The target was an aldolase from Rhodospirillales, possibly a single domain of the full protein. The site was a mostly helical surface, with hydrophobic side chains lying among charged ones.

Target sequence: MTVFDDREKAFEAKFHLDQEMEFKVRVRRDKLLGLWAADKMGISGDAARTYALSVVDVEFNGSDHDCGHKVLRDFGANGIAIGEDEIRHRMAVLMEIAREQIYEEMSTGSHGARPT

The starting design was an 87-residue minibinder that laid a three-stranded sheet against this surface.

Starting sequence: MERYREVAEEVERELQELADDLGLDVMVRYSERTNYVYIILFERDDPESFEIVPVPPPADGDLAEERAYLIEAARELFERFKELRAQ

Backbone model:
Amino acid sequence: MTVFDDREKAFEAKFHLDQEMEFKVRVRRDKLLGLWAADKMGISGDAARTYALSVVDVEFNGSDHDCGHKVLRDFGANGIAIGEDEIRHRMAVLMEIAREQIYEEMSTGSHGARPT
Amino acid sequence: MERYREVAEEVERELQELADDLGLDVMVRYSERTNYVYIILFERDDPESFEIVPVPPPADGDLAEERAYLIEAARELFERFKELRAQ
Repeated sequence: MTVFDDREKAFEAKFHLDQEMEFKVRVRRDKLLGLWAADKMGISGDAARTYALSVVDVEFNGSDHDCGHKVLRDFGANGIAIGEDEIRHRMAVLMEIAREQIYEEMSTGSHGARPT
Repeated sequence: MERYREVAEEVERELQELADDLGLDVMVRYSERTNYVYIILFERDDPESFEIVPVPPPADGDLAEERAYLIEAARELFERFKELRAQ
């Protein structure tokens, strides 16, 4: 027995759908930013994935929910001379990439489908 | 709030072996901003591939009900991944 259907019916309003899509775009961007930052710090493999998830985690924890601030602090702690302006620029670029990816996935009806 | 955060983390730990078996990374997180718990699955072989499922809290705030619901929702999501891969 599942209560899943009852909760979904309560949240099928247009607001819920718009919130889900907006959140998907932000999570996609955060993961991409984390992978970029890991590369700059010389982190690869499983450790890079773990770091990227820690950047996503900022959406859920922390006082300001700003993953750019996390990356800036981590760069400072790891001796990476990349400042806030460059990080903000990268975040803006990745936001547009993430938005395009999510919208493309919705229009094709498949999570993994990509234009050839 | 803080208790939903703890429940989400417990559920994530409980799902870890299944996620590993499927080649997935799993996060289960509570957001105070939306009051939802999110189940987020990332494919390890495709860094741009992921799924996120928002799960609204139970009306009465029953933490045991929330825990069971999250586990069931995650298992259903994992079963869908298995089915899609078999196609």

Every structure and every effect on binding described here came from computation, not from experiment. Each mutant was built on the baseline, the best design up to that point, and compared with it.

## Mutant 1: the second strand

E43->L replaced a binder glutamate that only grazed the target's K31. The prediction marked it as probably a neutral change, and it was not kept. Leucine reached K31 no better, suggesting that the position lay too far out for a hydrophobic side chain to help.

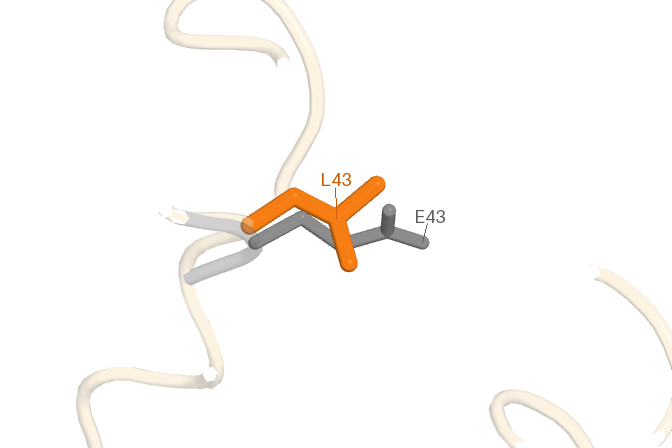
E43->L, with no target residue near enough to draw; close-ups show old side chains in gray, new ones in orange and target residues in blue. Each close-up shows one of several predicted models, with close polar atoms joined by dashes; the description keeps to bonds found in a majority of the models.

## Mutant 2: the third strand

F50->V shrank a binder side chain that rested on the target's R28 and I102. Applied to the baseline, it was predicted to favor binding and was kept. Valine lay against the target's R28 and K31, and binder F42 gained the target's V56, although the salt bridge from binder E66 to target R7 was lost. A small, strand-favoring residue may have let the sheet settle differently.

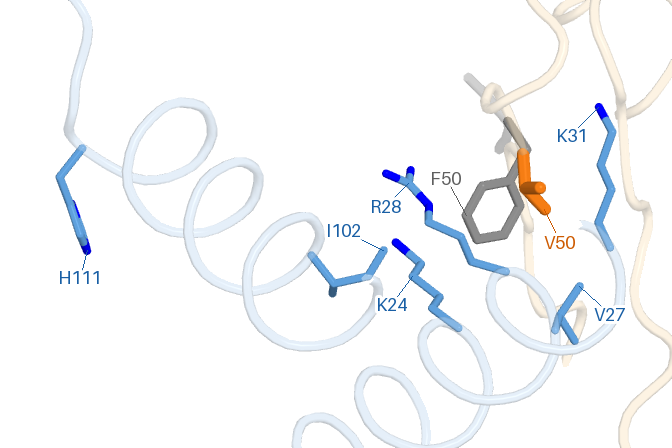
F50->V near the target's V27, R28, K31 and I102.

## Mutant 3: a loop and the third strand

In D45->A + I52->V, the binder's aspartate had no lasting partner, while its isoleucine sat on the target's F23, K24 and V27. Swapping in the pair was expected to make a stronger binder, and both were retained. Valine kept the same partners and alanine found none, so the contacts did not explain the gain.

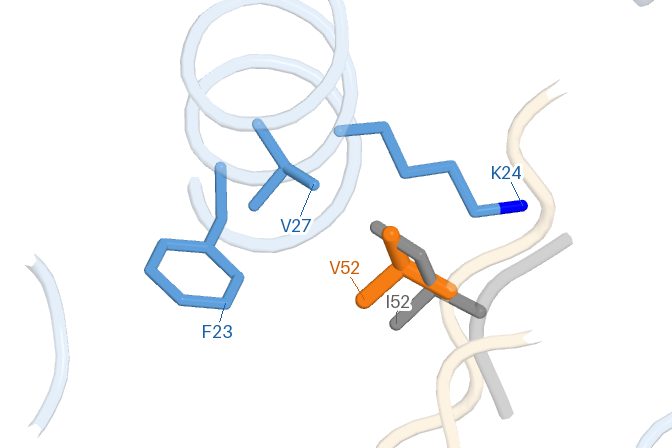
I52->V beside the target's F23, K24 and V27.

## Mutant 4: sheet, loop and helix

The next mutant was R29->L + Y38->F + E48->D + Y69->F. Binder R29 had paired with the target's D57 and lain on F60, and Y38 had covered target F23 and F60. Binder E48 had engaged target R28, L32 and Q101, while Y69 no longer had a steady partner.

The prediction was a much worse binder, and the set was discarded. Leucine could not form the salt bridge, phenylalanine 38 lost F60, and the shorter aspartate kept only its backbone hydrogen bond to R28. Any of these losses could have contributed.

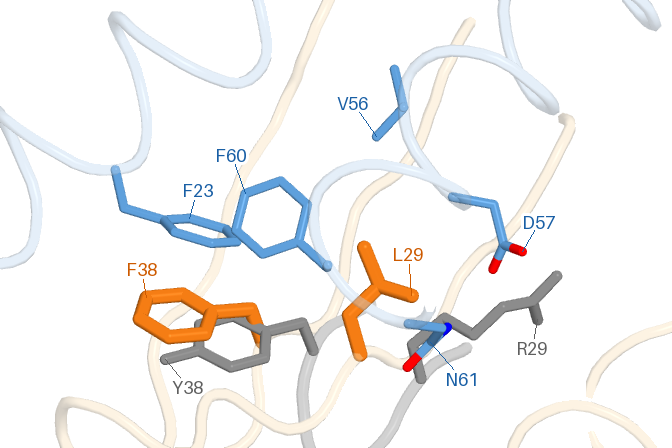
R29->L + Y38->F near the target's F23, D57 and F60.

## Mutant 5: positions 48 and 54

E48->L + P54->Q altered the binder glutamate that touched the target's R28, L32 and Q101, and a proline resting on target E20. On the baseline, the pair was predicted to be binding-neutral and was dropped. Leucine packed on L32 and Q101, and glutamine hydrogen-bonded with target H16 and E20. Contacts lost at binder V50 and V52 may have offset these gains.

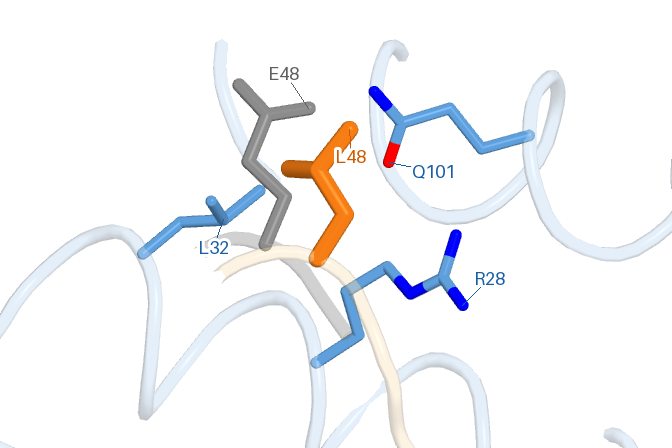
E48->L among the target's R28, L32 and Q101.

## Mutant 6: positions 48 and 54 again

E48->V + P54->M replaced the same glutamate and proline. This swap was expected to strengthen binding and became the baseline. Valine kept the backbone hydrogen bond to the target's R28 and also packed against it. Methionine lay along target Q19 and E20, with backbone hydrogen bonds to H16 and E20, and binder I40 and F42 reached target V27. Removing proline frees a backbone NH, but glutamine had done that too, so the side chains at one or both positions probably mattered.

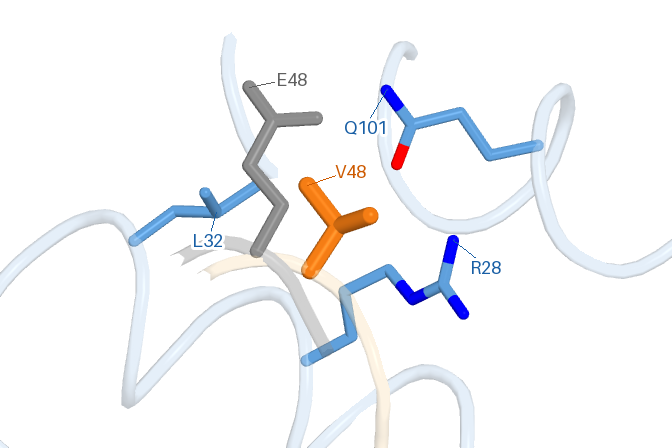
E48->V beside the target's R28, L32 and Q101.

## Mutant 7: third strand and second helix

In V53->A + E72->R, the binder's valine merely brushed the target's E20, and its glutamate had no steady partner. The pair was modelled as probably neutral and was set aside. Neither new residue gained a contact, consistent with both positions lying outside the main interface.

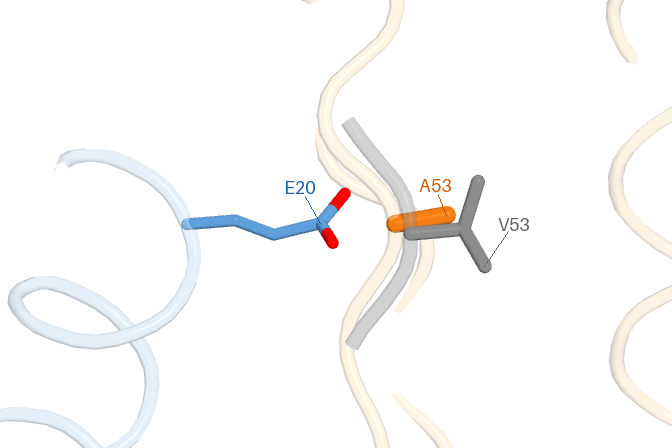
V53->A near the target's E20.

## Mutant 8: across the sheet

M27->E + Y36->H + Y38->A + V48->A changed a row of interface residues. Binder M27 had packed on the target's L53, V56 and D57, Y36 on H16, Y38 on F23 and F60, and V48 on R28.

Together they were predicted to disfavor binding strongly, and none was kept. Glutamate gave up methionine's packing and put a negative charge beside D57, a plausible source of repulsion. Histidine lost H16 and alanine 48 stopped packing on R28, so the blame could not be assigned to one change.

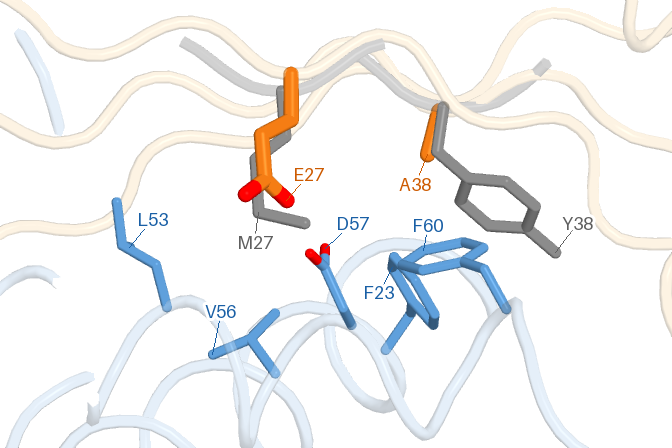
M27->E + Y38->A near the target's F23, L53, V56, D57 and F60.

## Mutant 9: a ring and a charge

Y36->F + R44->E removed the hydroxyl from a binder tyrosine on the target's H16 and reversed the charge of an arginine lying against target R49. The swap was expected to leave a weaker binder and was rejected. Glutamate relieved the like-charge pairing but formed no salt bridge, while phenylalanine scarcely reached H16. The lost packing may have outweighed any electrostatic benefit.

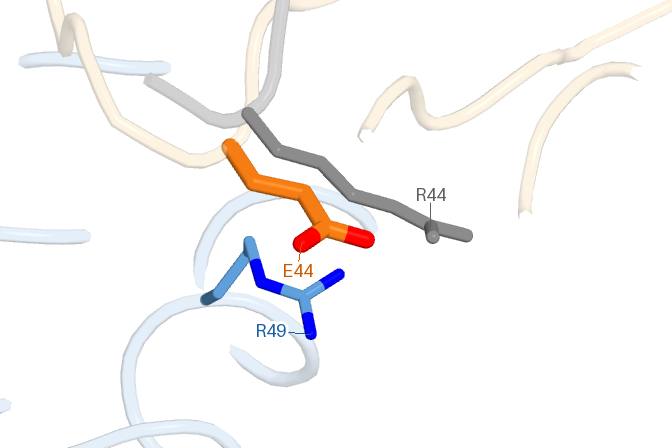
R44->E beside the target's R49.

## Mutant 10: in and around a loop

In E43->K + P47->S + E51->V, binder E43 and P47 had only skimmed the target near K31, whereas E51 had formed a salt bridge with target K24. The model indicated a much worse binder, so the baseline stood. The salt bridge disappeared, the binder shifted on the target, and its I40 lost target F23 and V27. The missing charge pair was a likely cause, though serine may also have loosened the loop.

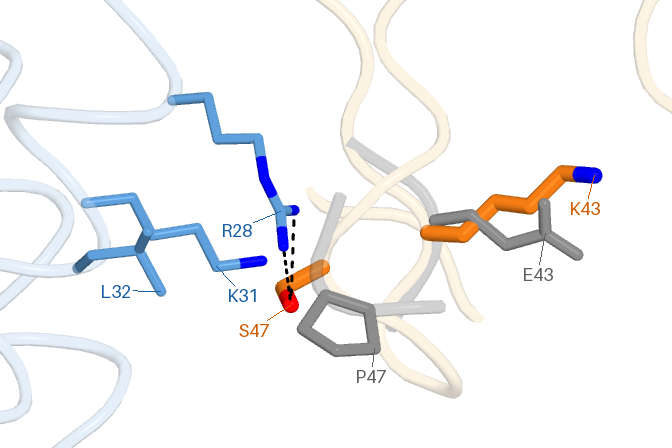
P47->S + E43->K near the target's R28, K31 and L32, with the old binder laid onto the new pose.

## Mutant 11: first helix and sheet

E12->N + Y38->H + M54->Q combined a binder position without target contacts, the tyrosine on target F23 and F60, and the methionine bound along target H16, Q19 and E20. Applied to the baseline, the set was predicted to disfavor binding and was not adopted. Histidine kept both aromatic partners, but glutamine lost the hydrogen bonds and made only glancing contact, which pointed to position 54.

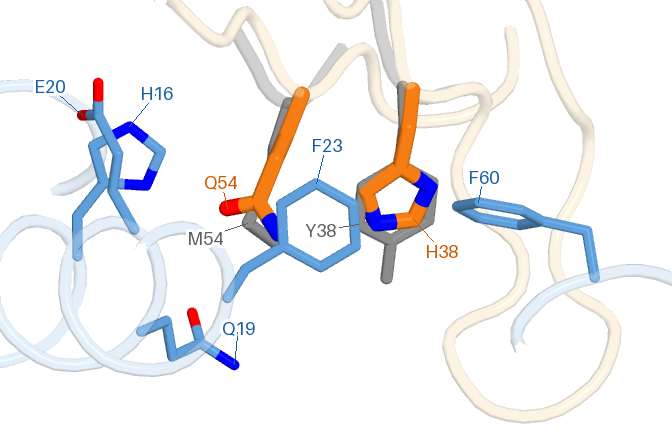
M54->Q + Y38->H near the target's H16, Q19, E20, F23 and F60.

## Mutant 12: first and second strands

M27->Q + R29->K + Y36->F altered the binder methionine on the target's L53, V56 and D57, the arginine on D57 and F60, and the tyrosine on H16. The swap was expected to weaken binding greatly and was abandoned. Lysine preserved arginine's contacts, while phenylalanine again drew away from H16. Glutamine traded methionine's packing for a hydrogen bond to the L53 backbone, probably a poor exchange on a hydrophobic patch.

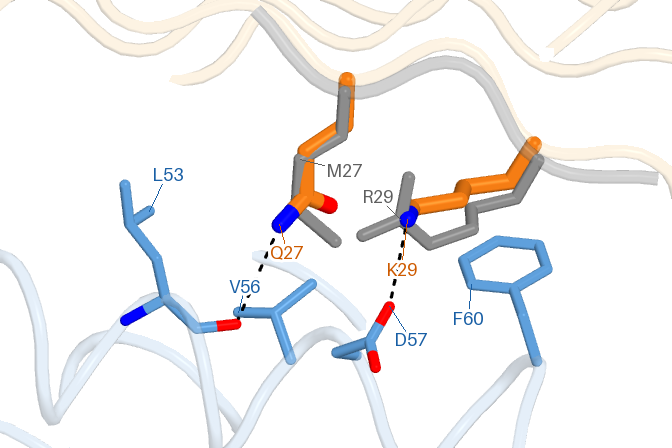
M27->Q + R29->K near the target's L53, V56, D57 and F60.

## Mutant 13: second strand and loop

Y38->Q + F42->H + P47->G + V48->T included binder F42, which spanned the target's V27, K31, L53 and V56. Binder Y38 had covered target F23 and F60, P47 had grazed K31 and L35, and V48 had rested on R28.

This was probably a far worse binder by prediction, and it was discarded. The pose moved, glutamine lost F60, and histidine hydrogen-bonded to K31 but lost V27. Threonine packed on target L32 in place of R28. Polar replacements apparently served this surface poorly, and glycine may have made the loop too flexible.

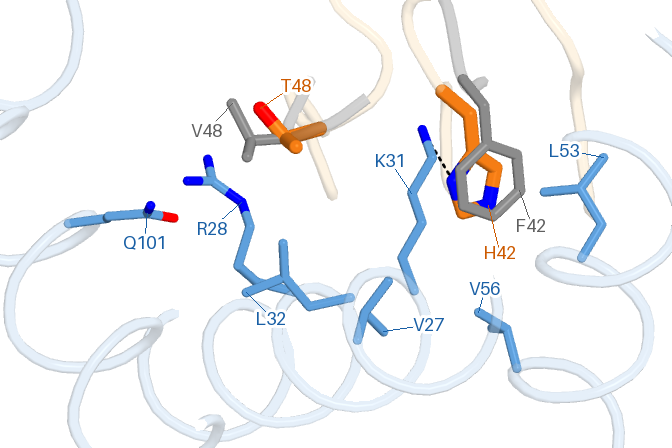
F42->H + V48->T among the target's V27, R28, K31, L32, L53 and V56.

## Mutant 14: second strand and second helix

In E43->D + L63->P + F81->M, binder E43 lightly touched the target's K31, and the two helix residues had no steady target contact. On the baseline, they were predicted to favor binding, and all were carried forward. No new contact explained the result, which may have reflected an effect on the binder's own fold.

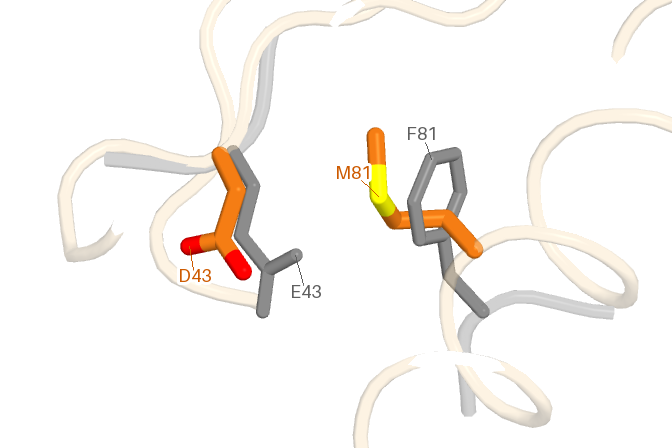
E43->D + F81->M, with no target residue near enough to draw.

## Mutant 15: loop, strand and C-terminus

P47->Y + V53->N + Q87->D changed a binder proline just touching the target's K31, L32 and L35, a valine grazing target E20, and the free terminal residue. Swapping them in was expected to give a much weaker binder, and they were dropped. Tyrosine added packing on target K31, L35 and R49 and a hydrogen bond to the R49 backbone, so the contacts did not account for the loss. Proline may have shaped the loop, or asparagine may have destabilized the strand.

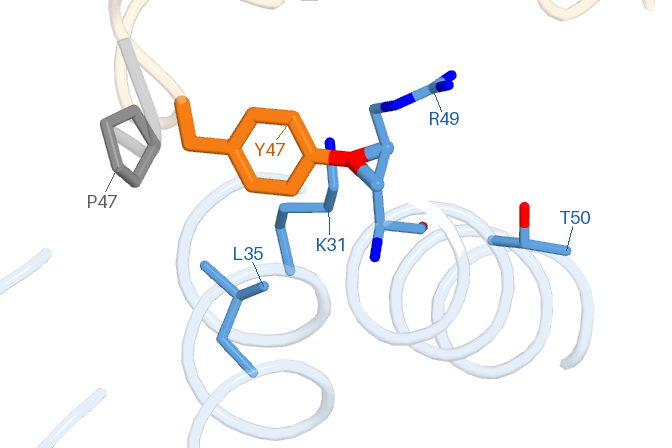
P47->Y near the target's K31, L35 and R49.

## Mutant 16: two loops and the middle strand

In R33->Y + I40->Y + S49->D, binder R33 had hydrogen-bonded to the backbone of target E59, I40 had nestled among target F23, V27 and F60, and S49 had skimmed target R28 and K31. The prediction was a far worse binder, and the baseline remained. Tyrosine 33 reached the target's H65, but tyrosine 40 lost F23 and the binder shifted. The ring may have been too bulky for isoleucine's place.

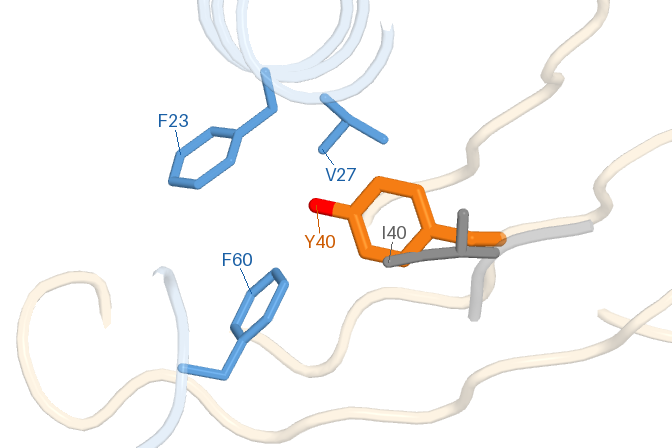
I40->Y among the target's F23, V27 and F60.

## Mutant 17: N-terminus, loop and second helix

In M1->S + R44->K + E66->L + L84->A, binder M1 and E66 had no steady target partners, R44 lay against target R49, and L84 rested on target S110. Applied together, they were predicted to favor binding and became the baseline. Lysine still placed a positive charge against R49, and alanine only brushed target H111. The contacts offered no clear reason for the gain.

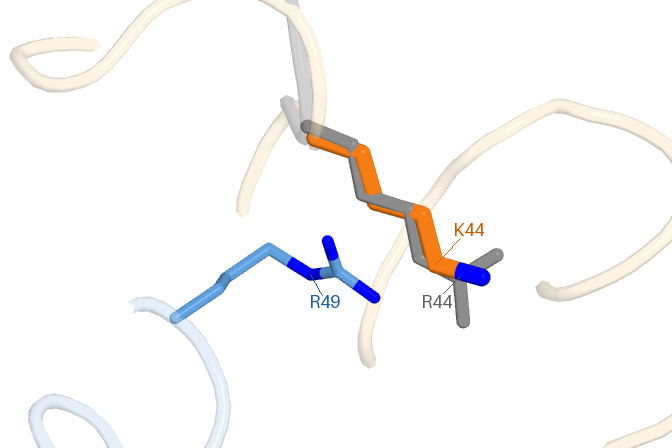
R44->K beside the target's R49.

## Mutant 18: sheet and loop

R29->W + F42->Q + K44->W replaced the binder arginine paired with the target's D57, the phenylalanine spanning target V27, K31, L53 and V56, and the lysine on target R49. The swap was expected to leave a much weaker binder and was rejected.

Tryptophan 29 packed on target F23 and F60 but gave up the salt bridge, and glutamine retained only L53. The pose moved and binder D25 lost its salt bridge to R49. New backbone hydrogen bonds, including one from tryptophan 44 to R49, apparently could not compensate.

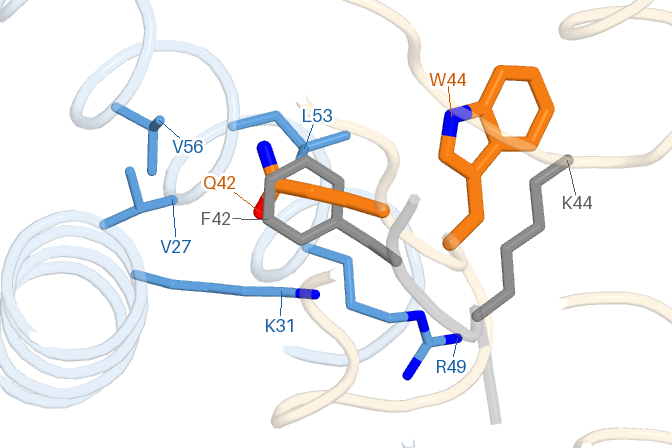
F42->Q + K44->W near the target's V27, K31, R49, L53 and V56.

## Mutant 19: the middle strand

Y38->H alone replaced the binder tyrosine on the target's F23 and F60. It was modelled as probably neutral and was not kept. Histidine held both partners, suggesting that a smaller ring sufficed. This also made M54->Q the likelier cause of the decline in mutant 11, although that mutant had an earlier baseline and included E12->N.

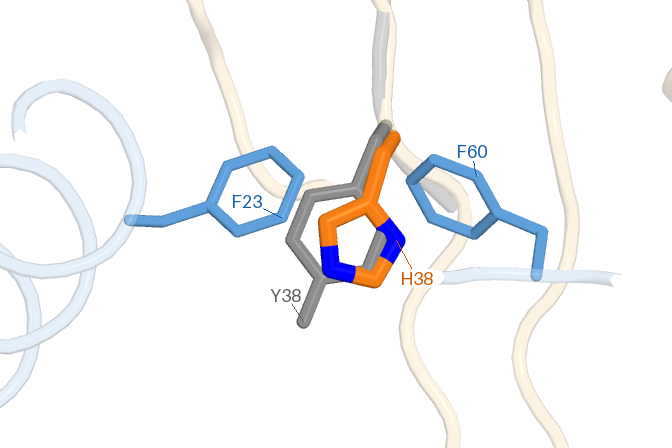
Y38->H beside the target's F23 and F60.

## What the predictions favored

The best design was mutant 17, which accumulated the changes from mutants 2, 3, 6 and 14 as well as its own. It was predicted to bind far better than the start, with a confidently modelled interface.

Final sequence: SERYREVAEEVERELQELADDLGLDVMVRYSERTNYVYIILFDKADPVSVEVVMVPPPADGDPAELRAYLIEAARELFERMKEARAQ

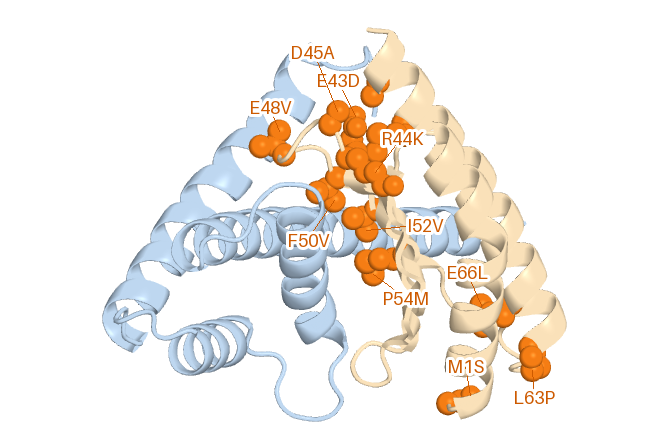
The final complex, with the target in pale blue, the binder in pale orange and side chains that differ from the start as orange spheres.

The predictions favored a hydrophobic sheet face over the target's F23, V27, L53, V56 and F60. The binder supplied methionine at 27, isoleucine at 40, phenylalanine at 42 and a ring, tyrosine or histidine, at 38. Small valines at binder positions 48, 50 and 52 suited the target stretch from F23 to R28, while binder Y36 and M54 covered target H16 to E20. Around this core, binder D25, R29 and E51 formed salt bridges with target R49, D57 and K24, respectively.

The predictions argued against polar residues at binder positions 27 and 42, a large ring at 40, phenylalanine at 36, loss of proline at 47 and breaking the salt bridges. These warnings came from combined changes, so each remained an inference. Extra contacts alone did not ensure a predicted gain, and every mutant that displaced the binder fared far worse.